# Designing a nanobody against the phosphocarrier protein HPr

The target is HPr from Eubacteriales: MKQLAVRVQSETGLHARPASQFVTEASRYSSEIKVQKNEKLVNGKSIMGILGLCVNTGDEIIIIAEGEDEAQAIEGINLLFEGGL

The starting binder is a nanobody (VHH): QVQLQESGGGLVQAGSSLRLACAATGSIDSNFVLGWYRQAPGKQRGMVAIILTEDNTKYADSVKGRFTISRDNAKNTVYLQMNSLKPEDTATYYCHAIEDNPYGDRGGPKEYWGQGTQVTVSS

Co-folded model of the target and the binder:
């Protein structure tokens, strides 16, 4: 299991295209991907889950990856957020 | 293929109400998350309201208690009831649909946008 904490920089938070970009990236990996905001934990490969978190610009979230490719998943997702997500 | 068509925008005075409607054509079902976004000149498009299920709706803080999103699956239509309108609500309002497909094939979730309807609130 690997974790990544990020602060969302996208001006739309994780809604619309940024949400689709995140789910697309998360779905590339065989590992289980979960996203946590405060006490709520959702499936990171589900657009309904991500939108239900209501992640806004400046919110801090935790990405949790568990599986064979968990390290690659965390690195790929980190690059999305470093690129301005 | 999904197409979205907004209606109900207009020019109103502050304190008034408007109801926006978004009619969808094509394959829209309960696997889609529908919502309303708005964009004022010089600003990025921002979430106003989304409806995940009949009982699970989310709102931007600036509209909570004033706006209500609803969905009629039989008509493939989503509505935005806007009460107590303020000048800062002035924007182009866009209907948005996105498919919830966690095991989708290529490209990930597909999103669709309407052309937008103008809402102008005068003081």
């Amino acid at each position: 299991m690997k974790q990544l904490a990020v602060r969302v920089q996208s001006e739309t938070g994780l809604h619309a295209r940024p949400a689709s970009q995140f789910v697309t990236e998360a779905s590339r990996y065989s590992s289980e991907i979960k996203v946590q905001k405060n006490e709520k934990l959702v499936n990171g490969k589900s657009i309904m889950g991500i939108l239900g978190l209501c992640v806004n610009t400046g919110d801090e979230i935790i990405i949790i990856a568990e599986g064979e490719d968990e390290a690659q998943a965390i690195e790929g997702i980190n690059l999305l957020f470093e690129g301005g997500l | 293929q999904v197409q979205l068509q907004e209606s109900g925008g207009g020019l109103v005075q502050a304190g008034s109400s408007l109801r926006l409607a978004c009619a969808a054509t094509g394959s829209i079902d309960s696997n889609f998350v529908l919502g309303w976004y708005r964009q004022a000149p010089g600003k990025q498009r921002g979430m106003v309201a989304i409806i995940l299920t009949e009982d699970n709706t989310k709102y931007a803080d600036s509209v909570k208690g004033r706006f209500t999103i609803s969905r009629d699956n039989a008509k493939n239509t989503v509505y935005l009831q806007m009460n107590s309108l303020k000048p800062e609500d002035t924007a182009t309002y866009y209907c948005h649909a996105i498919e919830d497909n966690p095991y989708g094939d290529r490209g990930g979730p597909k999103e669709y946008w309407g052309q937008g309807t103008q809402v102008t609130v005068s003081s």

The site on HPr includes a hydrophobic helical patch (Ile47, Met48, Leu51, Gly52) with Ser46 just before it, and a loop bearing His15 and Ala16 that leads into a helix carrying Arg17, Ser20, Val23 and Thr24.

The nanobody covers the patch with Val33 from CDR1, Ile50 and Leu52 from CDR2, and Ile98 and Asp100 from CDR3. More of CDR3 runs along the other helix, while framework residues Tyr37, Met47 and Trp113 meet the loop. Numbering is sequential along each chain and follows no antibody scheme.

None of these binders has been made or tested; all structures and binding effects are predictions. Each design edits the working design, the best so far, which is initially the starting nanobody.

## The edges of CDR3

Problem: What does G107E do by putting an acidic side chain on a CDR3 glycine?

Solution: Predicted binding is about the same, and the edit is not kept. The backbone of binder Gly107 hydrogen-bonds to target Thr24, which Glu107 only grazes. Binder Glu111 also loses its hold on target Arg17, apparently at little net cost.

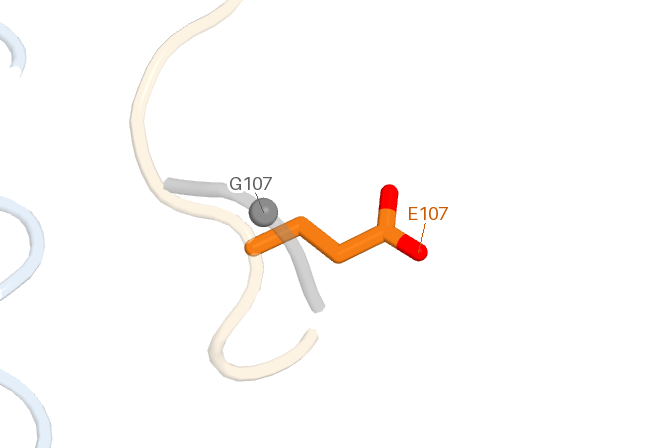
G107E is shown with the old residue in gray and the new in orange; target residues, blue in these close-ups, are too distant to appear here. Each close-up shows one of several predicted models, with close polar atoms joined by dashes; only those that persist from model to model count as bonds in the text.

Problem: How does E99L, trading a charge for a hydrophobic group, affect the design?

Solution: It performs much like the working design in silico and is set aside. Both Glu99 and Leu99 merely brush target Ile47, so the leucine finds little to pack against.

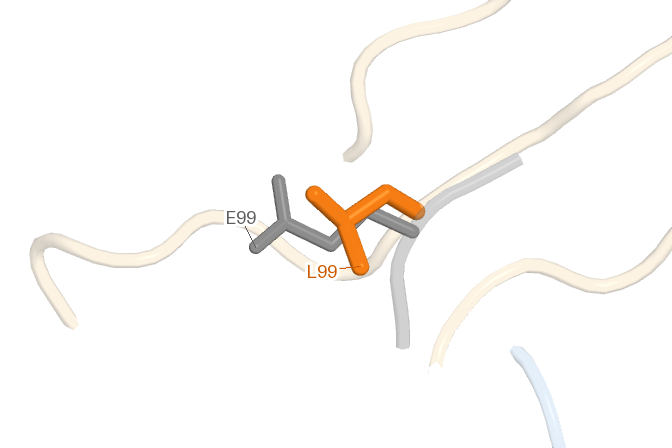
E99L is shown with no target residue near enough to draw.

## The hydrophobic patch and its rim

Problem: What follows from I50G/N101F, which removes a CDR2 side chain and adds a ring in CDR3?

Solution: The pair is predicted to weaken binding and is dropped. In the working design, Ile50 rests against target Leu51, while Asn101 has no stable contact. The edited binder cannot be placed reliably. Lost hydrophobic packing is a plausible cause, but the edits are not separated.

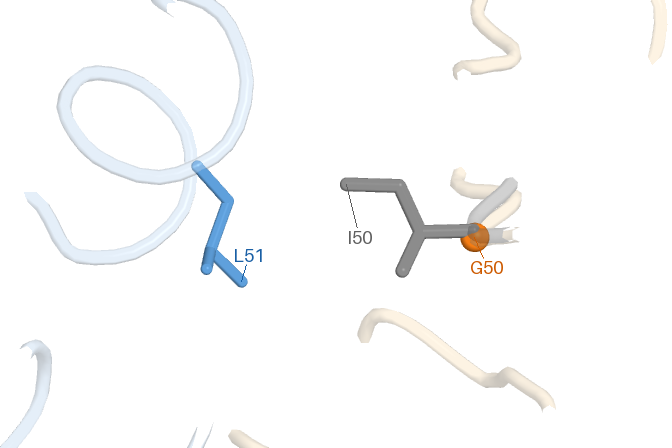
I50G is laid onto the earlier design's pose beside target Leu51.

Problem: How does the binder fare with K58I/G107Y?

Solution: It is predicted to bind far more weakly, so neither edit stays. Binder Lys58 lies against target Gly52 and Cys54, near the like-charged Lys40. Isoleucine would remove that repulsion, while tyrosine adds bulk where Gly107 bonds to target Thr24. Without a dependable pose, the cause remains open.

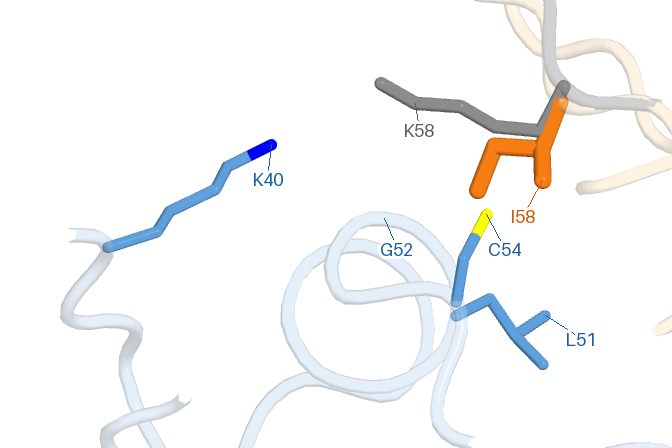
K58I is overlaid on the earlier design's pose with target Lys40, Leu51, Gly52 and Cys54.

Problem: V33L adds a single carbon in CDR1. What is the effect?

Solution: The design underperforms severely in silico, and valine stays. Val33 nestles against target Met48 and Leu51, whereas the leucine version yields no trustworthy pose. The longer, differently branched side chain may disturb a close fit.

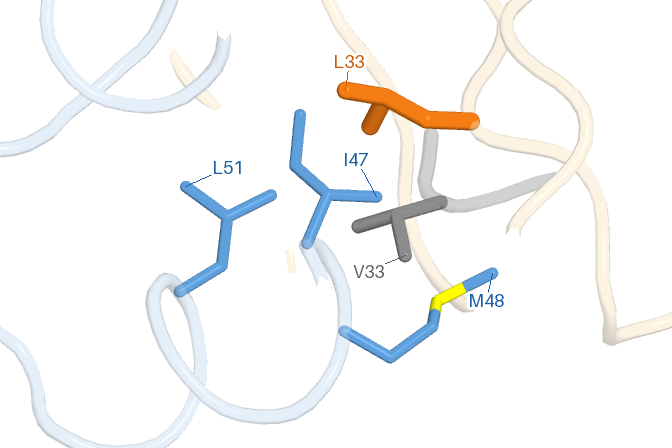
V33L is shown with target Ile47, Met48 and Leu51.

Problem: What happens when K58M/D100H replaces a basic and an acidic residue?

Solution: Binding is predicted to weaken, and the pair is discarded. Binder Asp100 hydrogen-bonds to target Ser46 and the backbone of Ile47 and Met48. In a shifted pose, His100 instead bonds to target Ser20 and lies against Val23 and Thr24, while binder Met58 meets target Met48 and Gly52. Binder Ile50 and Asn56 also reach Met48, but Val33 leaves target Leu51 and Gln44 leaves target Glu11. The new contacts seem not to repay the losses.

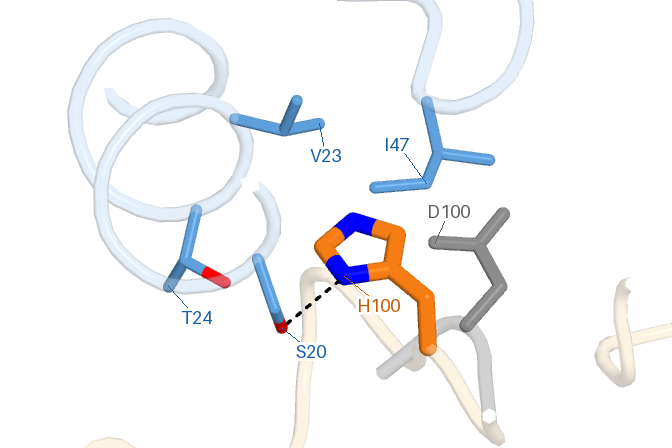
D100H is shown with the old binder laid onto the new pose, near target Ser20, Val23, Thr24 and Ile47.

Problem: D100E keeps the charge and lengthens the side chain. Does that matter?

Solution: Yes, it is predicted to strengthen binding, and this becomes the working design. Glu100 keeps the hydrogen bonds to target Ser46 and the backbone of Ile47 and Met48, and adds packing against Ser46. Exposed backbone NH groups at the start of a helix suit a carboxylate, and the extra reach may seat it more comfortably.

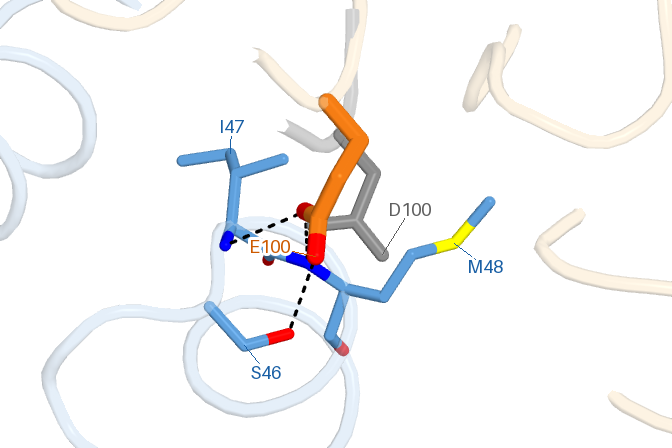
D100E is shown with target Ser46, Ile47 and Met48.

Problem: With Glu100 in place, what do the smaller side chains of L52T/I98V do?

Solution: They are predicted to weaken binding greatly and are not kept. Binder Leu52 covers target Met48 and Leu51, and Ile98 covers target Ile47. No reliable pose emerges, but both edits remove hydrophobic surface that the patch probably needs.

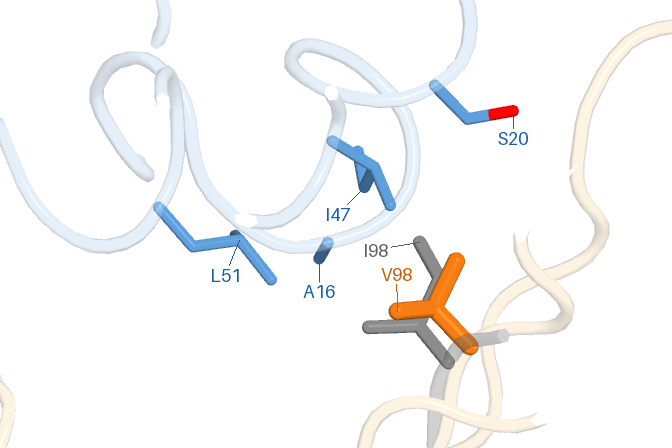
I98V is shown with target Ala16, Ser20, Ile47 and Leu51.

Problem: How does K58Q/P109T, a pair of neutral polar replacements, compare?

Solution: It underperforms by a wide margin in silico and is dropped. Binder Pro109 sits against target Ser20, Val23 and Ile47, with a backbone hydrogen bond to Ser20. Threonine may loosen CDR3, or glutamine may fit less well than Lys58 beside target Gly52 and Cys54. The pose is too uncertain to tell.

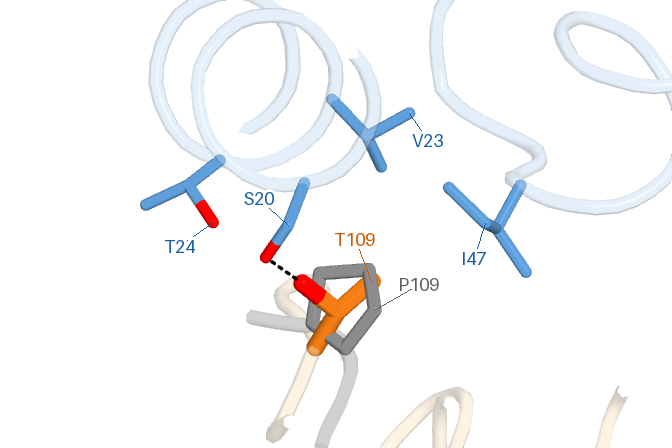
P109T is shown with target Ser20, Val23, Thr24 and Ile47.

Problem: I50W/L52S enlarges one CDR2 residue and shrinks another. What results?

Solution: This design is predicted to bind much more weakly and is discarded. Binder Ile50 and Leu52 both touch target Leu51, and the edited binder has no credible placement. Tryptophan could crowd the patch, serine could leave it uncovered, or both.

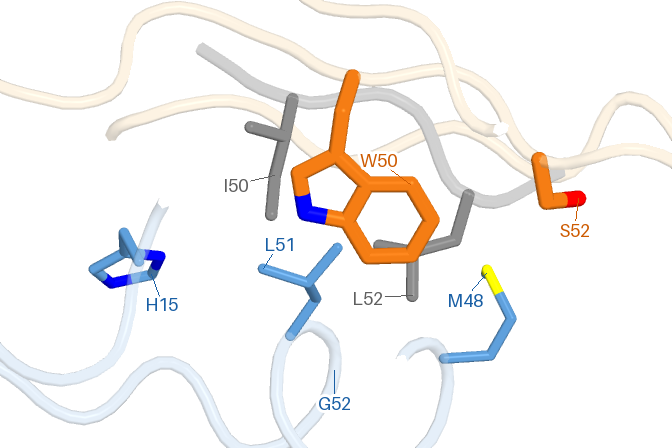
I50W/L52S is shown with target His15, Met48, Leu51 and Gly52.

Problem: What does the polar swap S30N do in CDR1?

Solution: It is predicted to weaken binding, so serine remains. Either residue only skims target Met48. The backbone bond from binder Pro109 to target Ser20 disappears, but the local contacts do not explain the result.

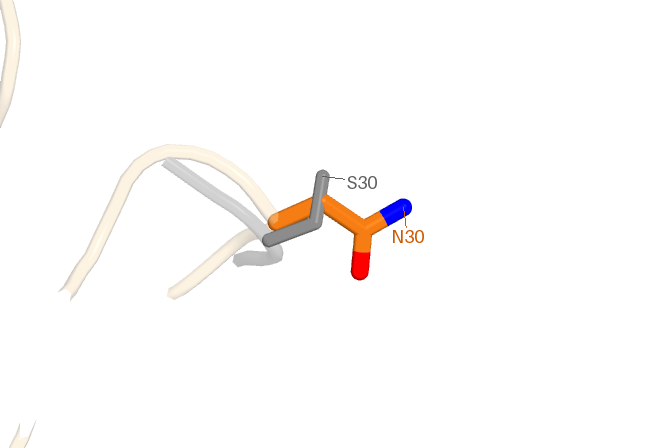
S30N is shown with no target residue within drawing range.

Problem: How does V33L behave now that the binder carries Glu100?

Solution: It underperforms the working design in silico and is again left out. Leu33 keeps valine's contacts with target Met48 and Leu51 and adds Ile47, while binder Thr53 gains Met48. However, binder Leu52 parts from target Met48, Lys58 parts from target Gly52, and Glu100 loses its bond to target Ser46. The added bulk appears to displace neighboring contacts.

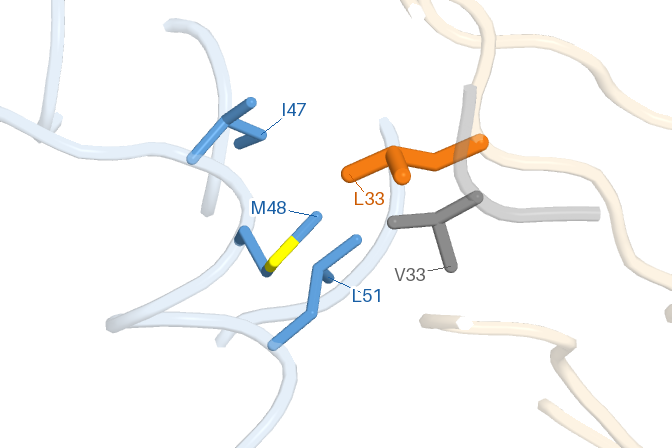
V33L is shown beside target Ile47, Met48 and Leu51.

Problem: And what does E99L do next to Glu100?

Solution: Here it is predicted to weaken binding, and Glu99 stays. Leu99 lacks even the glancing contact with target Ile47, and binder Glu100 stops packing against target Met48. Position 99 may influence how its neighbor sits, in a way that matters less when that neighbor is Asp100.

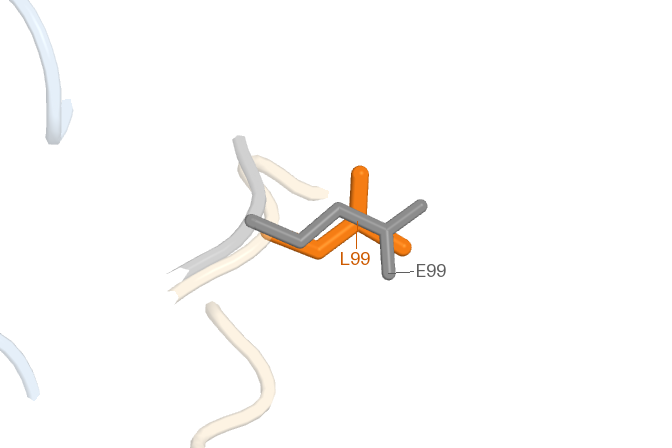
E99L is shown without target residues, none being close enough.

## The CDR loops across both helices

Problem: What comes of F32I/P109R, which removes an aromatic ring and adds a positive charge?

Solution: Predicted binding is essentially unchanged, and the working design stands. Ile32 gives up Phe32's faint contact with target Met48. Arg109 retains proline's packing against target Ser20, Val23 and Ile47 but not its hydrogen bond. As the pose shifts, binder Met47 and Ile50 gain contacts while Val33, Tyr37 and Gln44 lose some, perhaps an even trade.

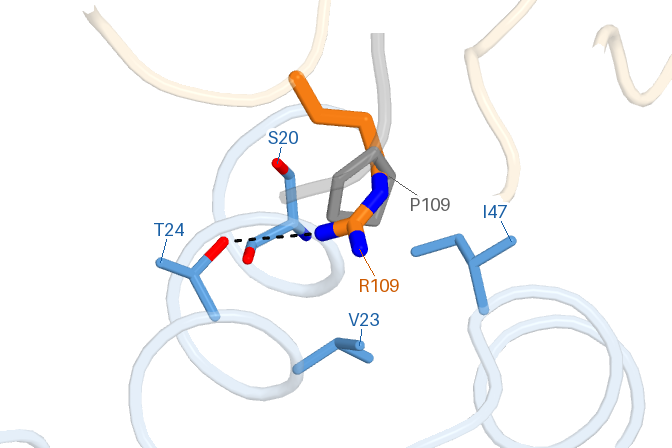
P109R is shown with target Ser20, Val23, Thr24 and Ile47.

Problem: E111D keeps the charge and shortens the side chain. Does that matter?

Solution: It is predicted to weaken binding sharply and is not adopted. Glu111 lies against target Ala16 and Arg17 and bonds to the Arg17 backbone, whereas Asp111 scarcely reaches either. Binder Glu100 also loses its contacts with target Ser46 and its bond to the Ile47 backbone. That wider disruption may explain the size of the drop, since G107E loses the Arg17 contacts with little effect.

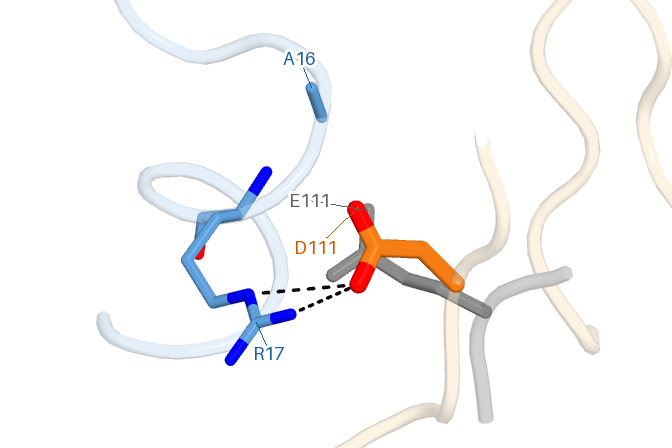
E111D is shown with target Ala16 and Arg17.

Problem: How does E100D/Y103D, placing aspartate at two CDR3 positions, perform?

Solution: The design is predicted to bind more weakly, so both edits are dropped. Of Glu100's contacts, Asp100 retains only those with target Ile47, and Asp103 loses the packing that Tyr103 makes against target Lys45. This agrees with the earlier preference for glutamate, though losing the tyrosine may contribute.

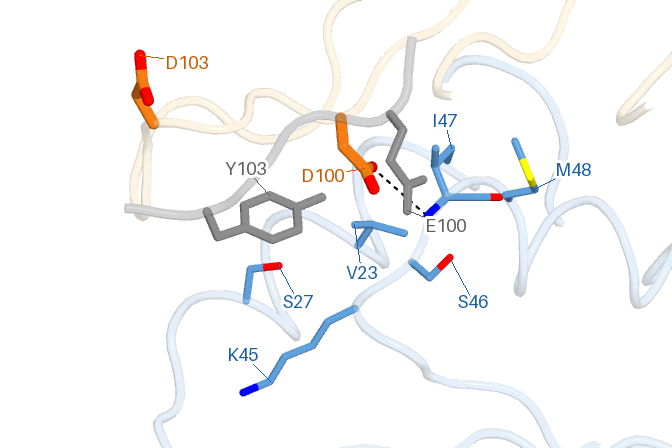
E100D/Y103D is shown with target Val23, Ser27, Lys45, Ser46, Ile47 and Met48.

Problem: What does K58R change by exchanging one basic residue for another?

Solution: It underperforms in silico, and lysine is retained. Arg58 keeps the packing against target Gly52 and Cys54 and adds a hydrogen bond to the Gly52 backbone, but its charge remains near target Lys40. Binder Leu52 loses target Leu51, and Pro109 loses its bond to target Ser20. Accommodating the larger group may cost more than the new bond returns.

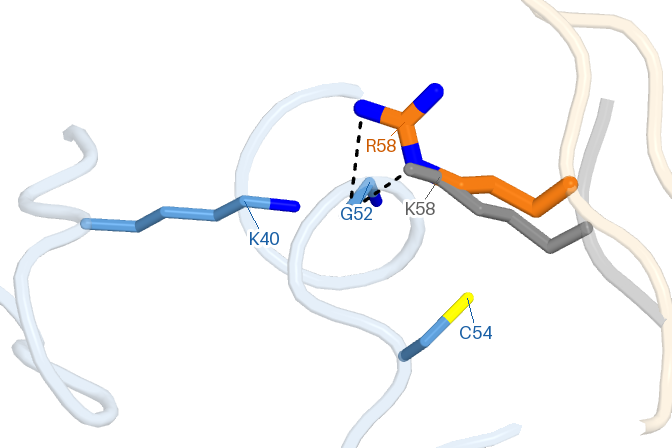
K58R is shown with target Lys40, Gly52 and Cys54.

Problem: What follows from F32W/E111P, a larger ring in CDR1 and a proline in CDR3?

Solution: The pair is predicted to bind more tightly and joins Glu100 in the working design. Pro111 gives up glutamate's hydrogen bond but still rests against target Ala16 and Arg17. Trp32 has no stable target contact, where Phe32 grazes Met48.

The pose shifts: binder Tyr37 now hydrogen-bonds to target His15, Gln44 bonds to target Thr57, and Ile50 reaches target Met48. Binder Val33, Tyr37 and Gln44 lose packing against target Leu51, Ala16 and Glu11, respectively. Proline may stiffen the loop and tryptophan may act indirectly, but neither can be credited alone.

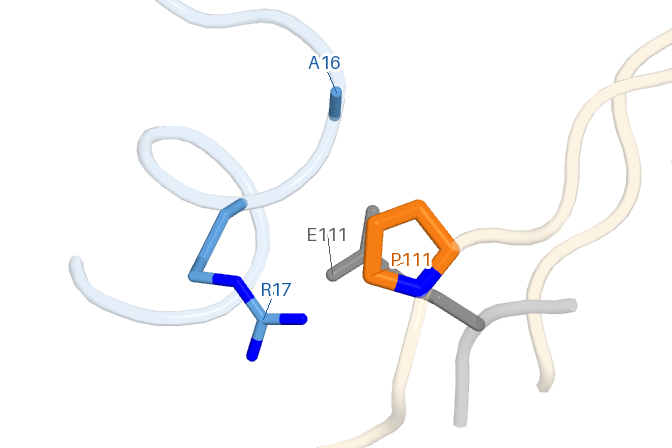
E111P is shown with target Ala16 and Arg17.

Problem: E100Q turns an acid into an amide of similar size. What is the effect?

Solution: Binding is predicted to weaken greatly, and Glu100 stays. Glutamate bonds to target Ser46 and the backbone of Ile47 and Met48, while the glutamine design has no reliable pose. Because length is preserved, the likely cause is the lost charge or the replacement of an acceptor oxygen with a donor group.

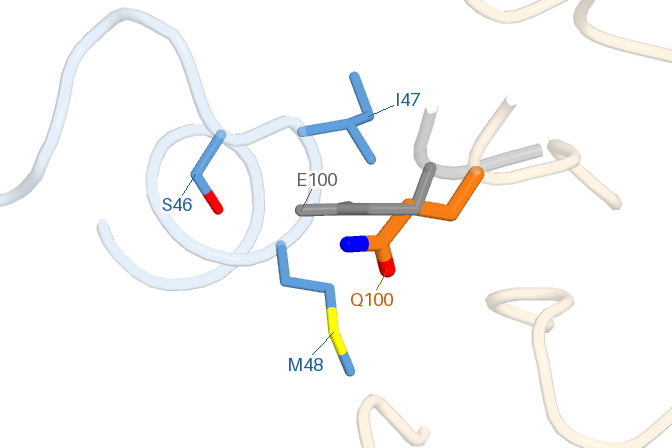
E100Q is shown with target Ser46, Ile47 and Met48.

## The whole interface

The best design carries F32W/D100E/E111P. It far outperforms the starting nanobody in silico, although confidence in its modelled interface is only moderate.

Its sequence is: QVQLQESGGGLVQAGSSLRLACAATGSIDSNWVLGWYRQAPGKQRGMVAIILTEDNTKYADSVKGRFTISRDNAKNTVYLQMNSLKPEDTATYYCHAIEENPYGDRGGPKPYWGQGTQVTVSS

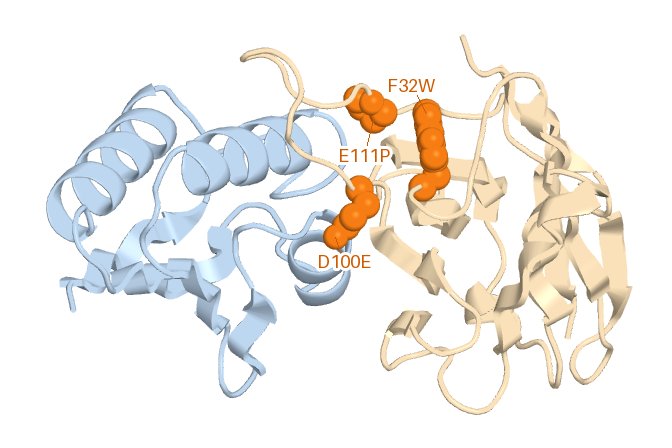
The final complex shows HPr in pale blue and the nanobody in pale orange, with side chains that differ from the start as orange spheres.

The predictions most clearly favor a carboxylate at binder position 100, facing target Ser46 and the backbone of Ile47 and Met48. Glutamate is preferred to aspartate, and glutamine is a poor substitute.

Over target Ile47, Met48 and Leu51, they favor the binder's aliphatic Val33, Ile50, Leu52 and Ile98 at their existing sizes. Leucine at 33 is disfavored on its own, while the evidence for the others comes from paired edits. At the rim, no design that replaces binder Lys58 does better.

Near target Ala16 and Arg17, the favored design packs Pro111 against the surface, with Trp32 as its accompanying edit. Binder Trp113 also covers Ala16, Tyr37 bonds to target His15, and Gln44 bonds to target Glu11 and Thr57. The backbones of binder Gly107 and Pro109 bond to target Ser20.

The predictions argue against neutralizing position 100, shortening position 111 to aspartate, and crowding or stripping the hydrophobic cover. They also caution against judging an edit by the contact it adds, since a local gain can come with losses elsewhere on the interface.